Interviewer: What is the target?

Designer: It is the flagellar assembly factor FliW from Actinomycetes, or possibly one domain of it. Our binder is a helical miniprotein of 83 residues.

Interviewer: Here is the target sequence: MSLAPAHVHPVAPLPGLPEHLEFSLDGLDDDGILFALRSLADPAVRLFVVRPEAFFDGYAPGADADTREALALGEGDDPLLFVVVNPGAKGTPTTANLLAPVMVNPSTGAAAQVVLDGWPLRAPLG

And here is the starting binder: MTKKEAKKIVKKELKNLPDELIEIAEEVVDEAYSGSFDQYELLKVEEELKKKVDDEEFEILFDVIVELYTKINIEILYDSLFN

Structure prediction before any mutation:
């Protein structure tokens, strides 16, 4: 099982964050499930992400050829998957963005947020 | 950490700032506990505060806000996912 890299480097800016190309990926739990993705340029920019396989059976999107090339994934290597989560308002569950996972090359930290088809933008957790 | 404890931290860390600025930080704490999360919320607060306060006040105030808001978000997320 590949460990998450301590730093990630989006190959293109994440949506809404054009000037943030370097992030720390900080583990927040003992099992390597919940992370904070924090911009090195501005501490106000932080996203919370989880390994979606811990919560969503059957969610295992692969990287297409363009994504594999952009992330410099070697033949047979799989990217790590992370999905952005948001806490729910009072009385609503925390949700995960299954529509647009962040895919990471575990060896280099190269990352891309990939927009898929047929997955919910706000999938309830827990 | 409870909302009351977070507001106590605000008052302690910002004790040398005008009450109006302390109230802004307390409102951000209230928002962190109210639900509805926008991943860009701190950027909006940052932009608004830069227009309102001088650089020294901004640095002190925003550092406390970022630290507390992030800590509260982590605690809420962790509890929802694992408890």

Where do they meet?

Designer: The site spans several target strands and nearby loops. It offers hydrophobic residues such as L34, V45 and F48, basic R38 and R46, and acidic D29 and D42. The binder meets it mainly with helices 3 and 4. All structures and binding effects here are a prediction model's presumably reasonable guesses, and none is measured. Each step is compared with the reference, the best design so far.

Interviewer: We begin with I74T and L81M in the binder. What happens?

Designer: The result is a much poorer predicted binder, so the starting design remains the reference. In helix 4, I74 rests against target L28 and F48, while the smaller, polar threonine meets R46 and F48. L81 reaches target L34, F55 and L125, but methionine keeps only L34. The pose also shifts. Weakened hydrophobic anchoring is a plausible cause.

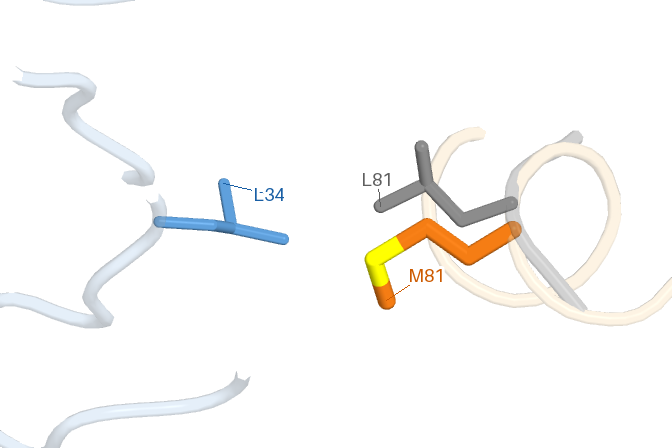
L81M near target L34, with the old binder laid onto the new pose, the old side chain gray, the new one orange and the target's residues blue. Dashes in these pictures mark polar contacts in a single prediction; the text counts only contacts that most of the models share.

Interviewer: What about G35Q with E46I?

Designer: They are predicted to impair binding severely, and neither is kept. Binder G35 lies in a loop grazing target G88, A89 and K90, and E46 in helix 3 sits near the like-charged target D42. The variant cannot be placed reliably, so there are no new contacts to interpret. The loop may need glycine's flexibility, but that is a guess.

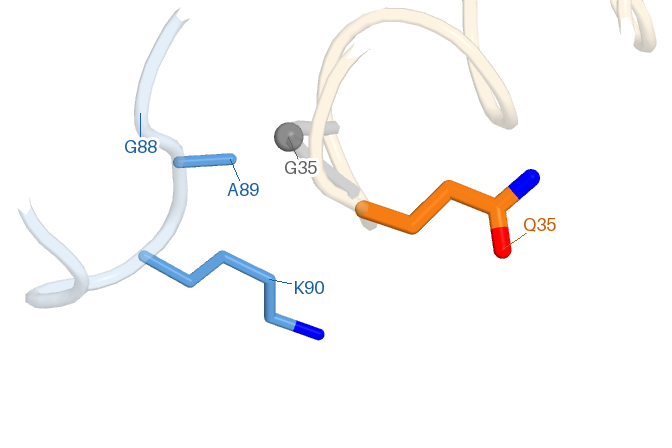
G35Q with target G88, A89 and K90.

Interviewer: How do E46R, T70D, N73S and Y78L fare?

Designer: The predicted effect is positive, and all four enter the reference. Binder R46 replaces a likely repulsion with a salt bridge to target D42. In helix 4, threonine's hydrogen bond to target R46 gives way to salt bridges from D70 to target R38 and R46. S73 gives up asparagine's hydrogen bond to that same R46 but stays against F48, and L78 keeps target L34 while losing D29. Better charge matching probably helps, though no single change can take the credit.

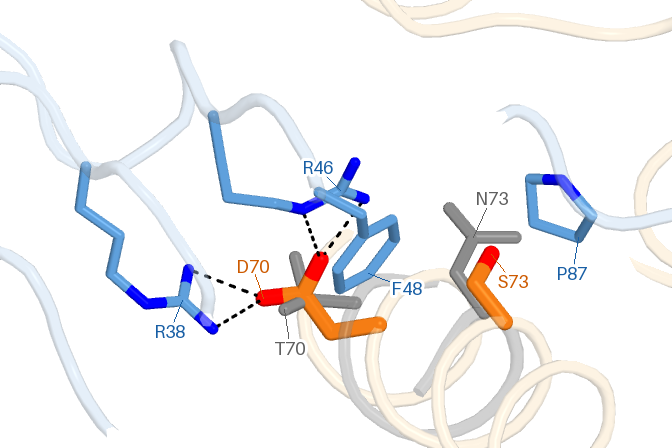
T70D and N73S with target R38, R46, F48 and P87.

Interviewer: And R46Q with F82Y?

Designer: Predicted binding is about the same, so the reference stands. Binder Q46 holds target D42 through a hydrogen bond instead of a salt bridge. At the end of helix 4, tyrosine trades phenylalanine's contacts with target I33, L34 and F55 for hydrogen bonds to D29 and D31. Either both changes are tolerated or their effects cancel.

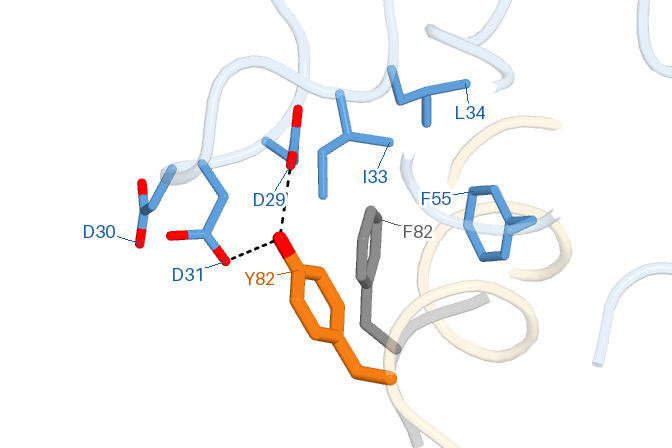
F82Y with target D29, D31, I33, L34 and F55.

Interviewer: What comes of L42V, R46F, D70S and L78F?

Designer: This is a poorer predicted binder, and we leave it behind. Binder position 42 goes from brushing target A44 to no lasting contact. F46 and S70 cannot form the salt bridges to target D42, R38 and R46. F78 spreads from target L34 onto L28 and D29, but that apparently does not make up for the lost charge pairing.

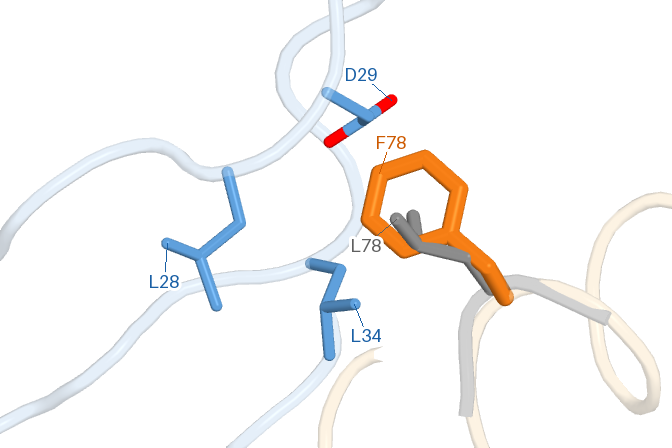
L78F with target L28, D29 and L34.

Interviewer: Suppose we take Y40F, L42F, V66P and F82Y.

Designer: The predicted effect is strongly negative, so none is retained. In helix 3, F40 extends from target G16 to L17 and L47, while position 42 still only skims A44. Y82 again swaps hydrophobic contacts for hydrogen bonds to target D29 and D31. P66 sits closer against target A44, but proline lacks the backbone hydrogen that a helix needs. I suspect it strains helix 4, although the contacts do not explain the drop.

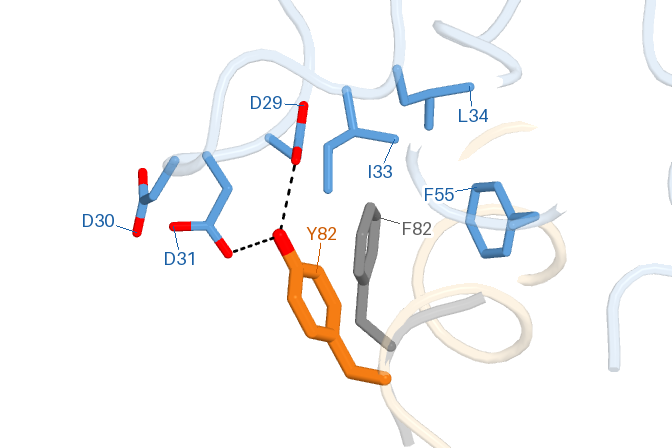
F82Y with target D29, D31, I33, L34 and F55.

Interviewer: What do S73F and S80K do?

Designer: They are predicted to impair binding greatly, and the reference holds. F73 adds target P87 to serine's contact with F48. K80 loses serine's hydrogen bond to target T94 and instead bonds to the backbone of P87, G88, A89 and T92. Those new contacts do not account for the result. Perhaps this face of helix 4 has little room for bulk.

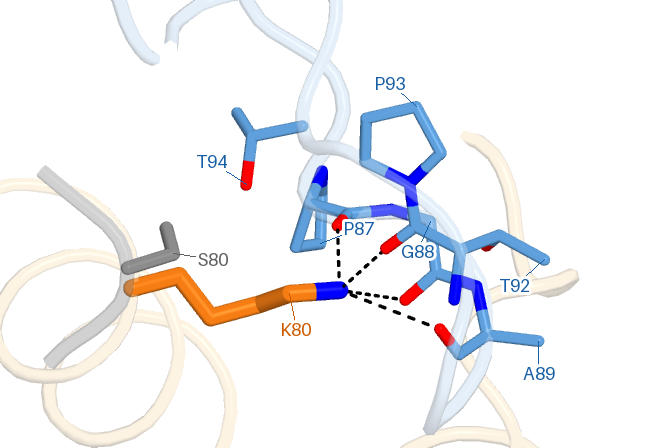
S80K with target P87, G88, A89, T92 and T94.

Interviewer: How about I74V, L77H, L78V and F82L?

Designer: That gives a far poorer predicted binder, which is dropped. The original helix 4 residues cover target L28, I33, L34, F48, F55, V85 and P87, among others. The variant has no dependable placement on the target. Shrinking three side chains and making another polar probably leaves this greasy surface poorly filled.

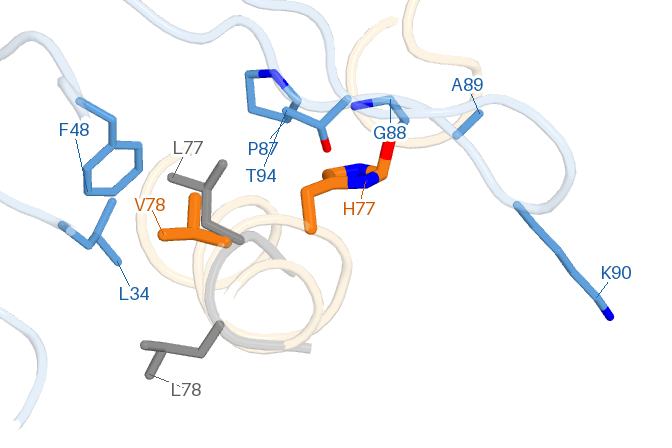
L77H and L78V with target L34, F48, P87 and T94.

Interviewer: What is the outcome for Q39I with Y40F?

Designer: The pair is predicted to improve binding and joins the reference. In helix 3, I39 keeps target V45 but gives up glutamine's contact with R46 and its hydrogen bond to the A44 backbone. F40 lies against target G16 and L17, where tyrosine meets only G16. A purely nonpolar ring may settle better on this loop, though the two changes are not separated here.

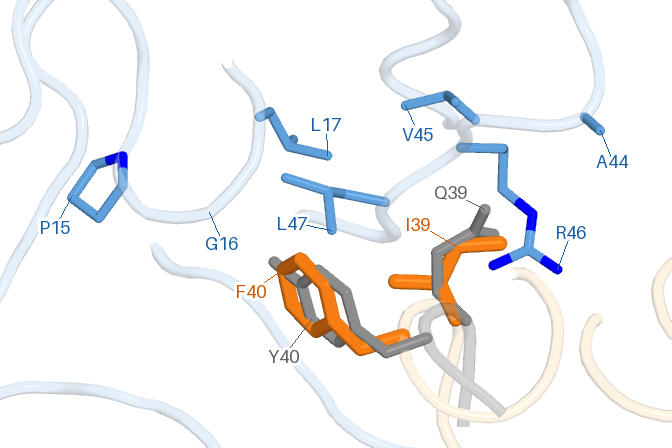
Q39I and Y40F with target G16, L17, A44, V45 and R46.

Interviewer: And A32V with I39Q?

Designer: This is a better predicted binder and becomes the reference. Binder position 32, in helix 2, has no persistent target contact as either residue. I39 meets only target V45, whereas the restored glutamine also lies against L47 and hydrogen bonds to R46 and the backbone of A44 and R46. An amide suits exposed backbone, and its return suggests that the previous gain owes more to F40. Valine could still contribute indirectly.

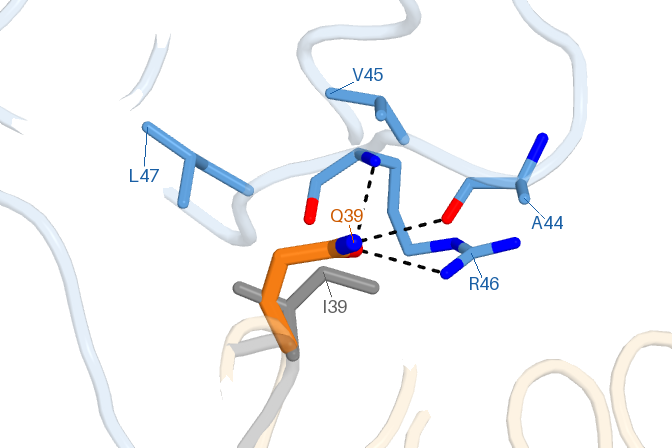
I39Q with target A44, V45, R46 and L47.

Interviewer: What follows from F40Y, R46Q, D70V and S73N?

Designer: The predicted effect is heavily negative, so we keep the reference. Y40 adds a hydrogen bond to the backbone of target P15, and N73 adds contact with P87. But Q46 reduces the salt bridge with target D42 to a hydrogen bond, and V70 merely leans on target R46, with no charge to offer it or R38. Since R46Q appears earlier in a neutral step, losing D70 is the stronger suspect.

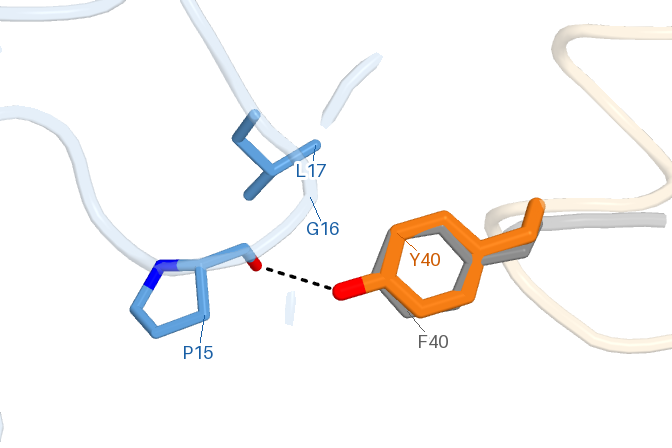
F40Y with target P15, G16 and L17.

Interviewer: What about D70S and L77S?

Designer: They make a much poorer predicted binder and are discarded. S70 hydrogen bonds to the backbone of target R46 but loses the salt bridges. L77 fits among target L34, F48, V85 and P87, while the small, polar serine retains only F48. The pose moves, as one might expect when charged and hydrophobic anchors go together.

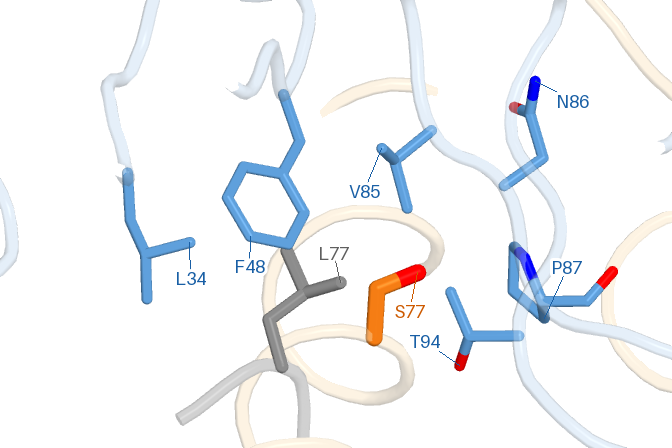
L77S with target L34, F48, V85 and P87.

Interviewer: How does R46P with D70E turn out?

Designer: It is predicted to impair binding sharply, leaving the reference unchanged. E70 preserves the salt bridges to target R38 and R46. P46 loses target D42, and binder Q39 loses its hold on target V45 and the neighboring backbone. Proline may distort helix 3, though a cost from the longer glutamate cannot be excluded.

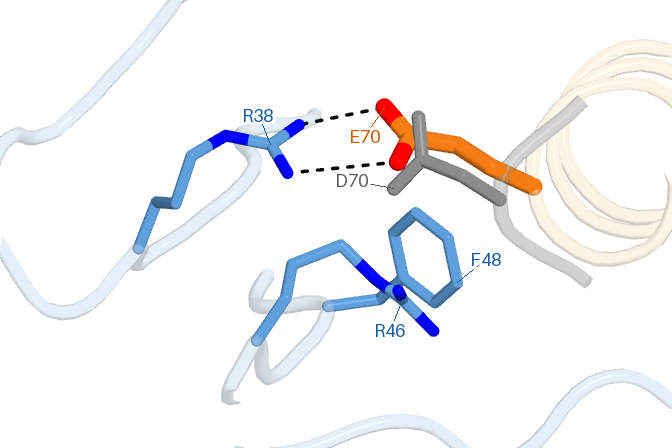
D70E with target R38, R46 and F48.

Interviewer: And F37E with Y69F?

Designer: The predicted effect is large and negative, so neither carries forward. Binder loop position 37 has no stable target contact before or after. In helix 4, Y69 rests on target R46, and phenylalanine loses that contact. Binder Q39 again lets go of the target backbone. The direct loss seems modest for such a drop, so these residues may also support the binder's own shape.

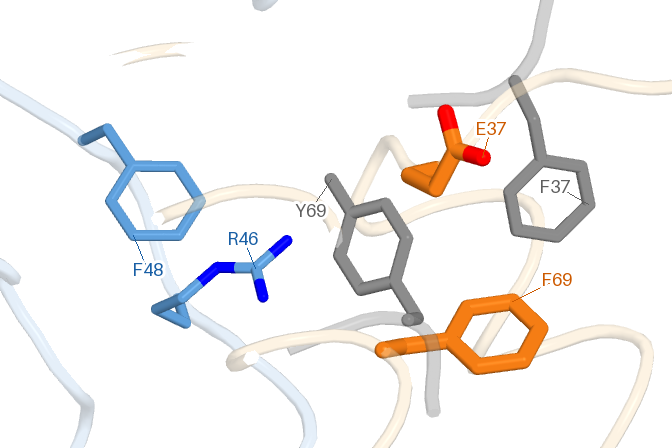
Y69F and F37E with target R46 and F48.

Interviewer: What happens with F40P and L78R?

Designer: We get a poorer predicted binder, and the reference stays. P40 loses the ring's contacts with target G16 and L17, and its neighbor Q39 loses target V45 and L47. R78 exchanges leucine's contact with target L34 for a hydrogen bond to the L28 backbone. Both changes give up nonpolar contact, which probably outweighs that bond.

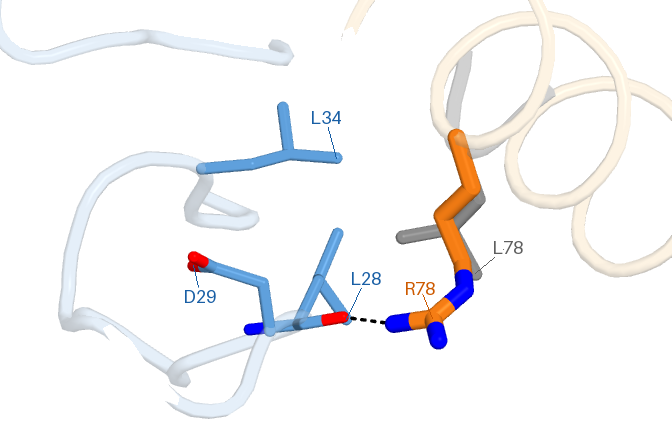
L78R with target L28, D29 and L34.

Interviewer: What about L43F, Y69I, I74S and F82K?

Designer: Together they are predicted to impair binding substantially, and none is adopted. F43 meets target V45 just as leucine does, but I69 hardly reaches target R46. S74 keeps target F48 and loses L28, and K82 abandons target D29, I33 and L34. Thinner hydrophobic coverage along helix 4 is the likely explanation.

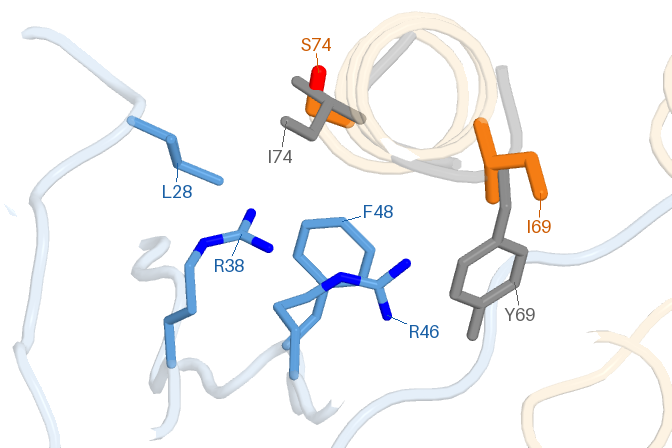
I74S and Y69I with target L28, R38, R46 and F48.

Interviewer: Which design is best overall?

Designer: The reference from the A32V and I39Q step. It is a far better predicted binder than the start, with a confidently modelled interface, and carries A32V, Y40F, E46R, T70D, N73S and Y78L.

Its sequence is: MTKKEAKKIVKKELKNLPDELIEIAEEVVDEVYSGSFDQFELLKVREELKKKVDDEEFEILFDVIVELYDKISIEILLDSLFN

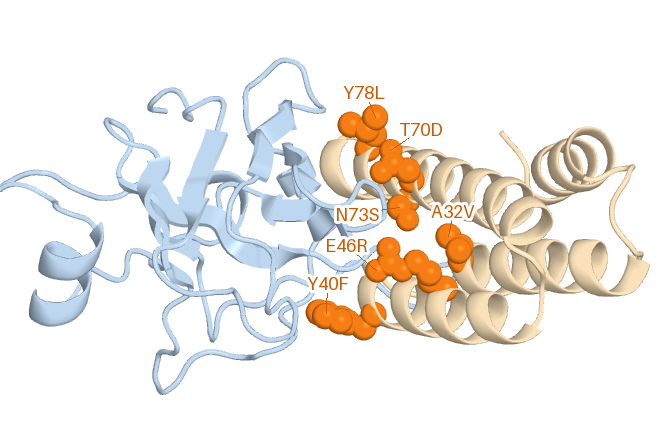
The whole final complex, with the target pale blue, the binder pale orange and side chains that differ from the start as orange spheres.

Interviewer: So what does this target want from a binder?

Designer: The predictions favor substantial hydrophobic side chains along helix 4, with binder I74, L77, L78, L81 and F82 covering the patch around target L34 and F48. Beside them, they favor aspartate at binder 70 facing target R38 and R46, tyrosine at 69, and small residues at 73 and 80. On helix 3, they favor Q39 bonding to the target backbone, F40 against target G16 and L17, and arginine, or perhaps glutamine, at 46 facing target D42.

They disfavor prolines in these helices, small or polar replacements for the hydrophobic anchors, and loss of the charge at 70. Since the changes come in groups, the overall pattern is firmer than any claim about one residue.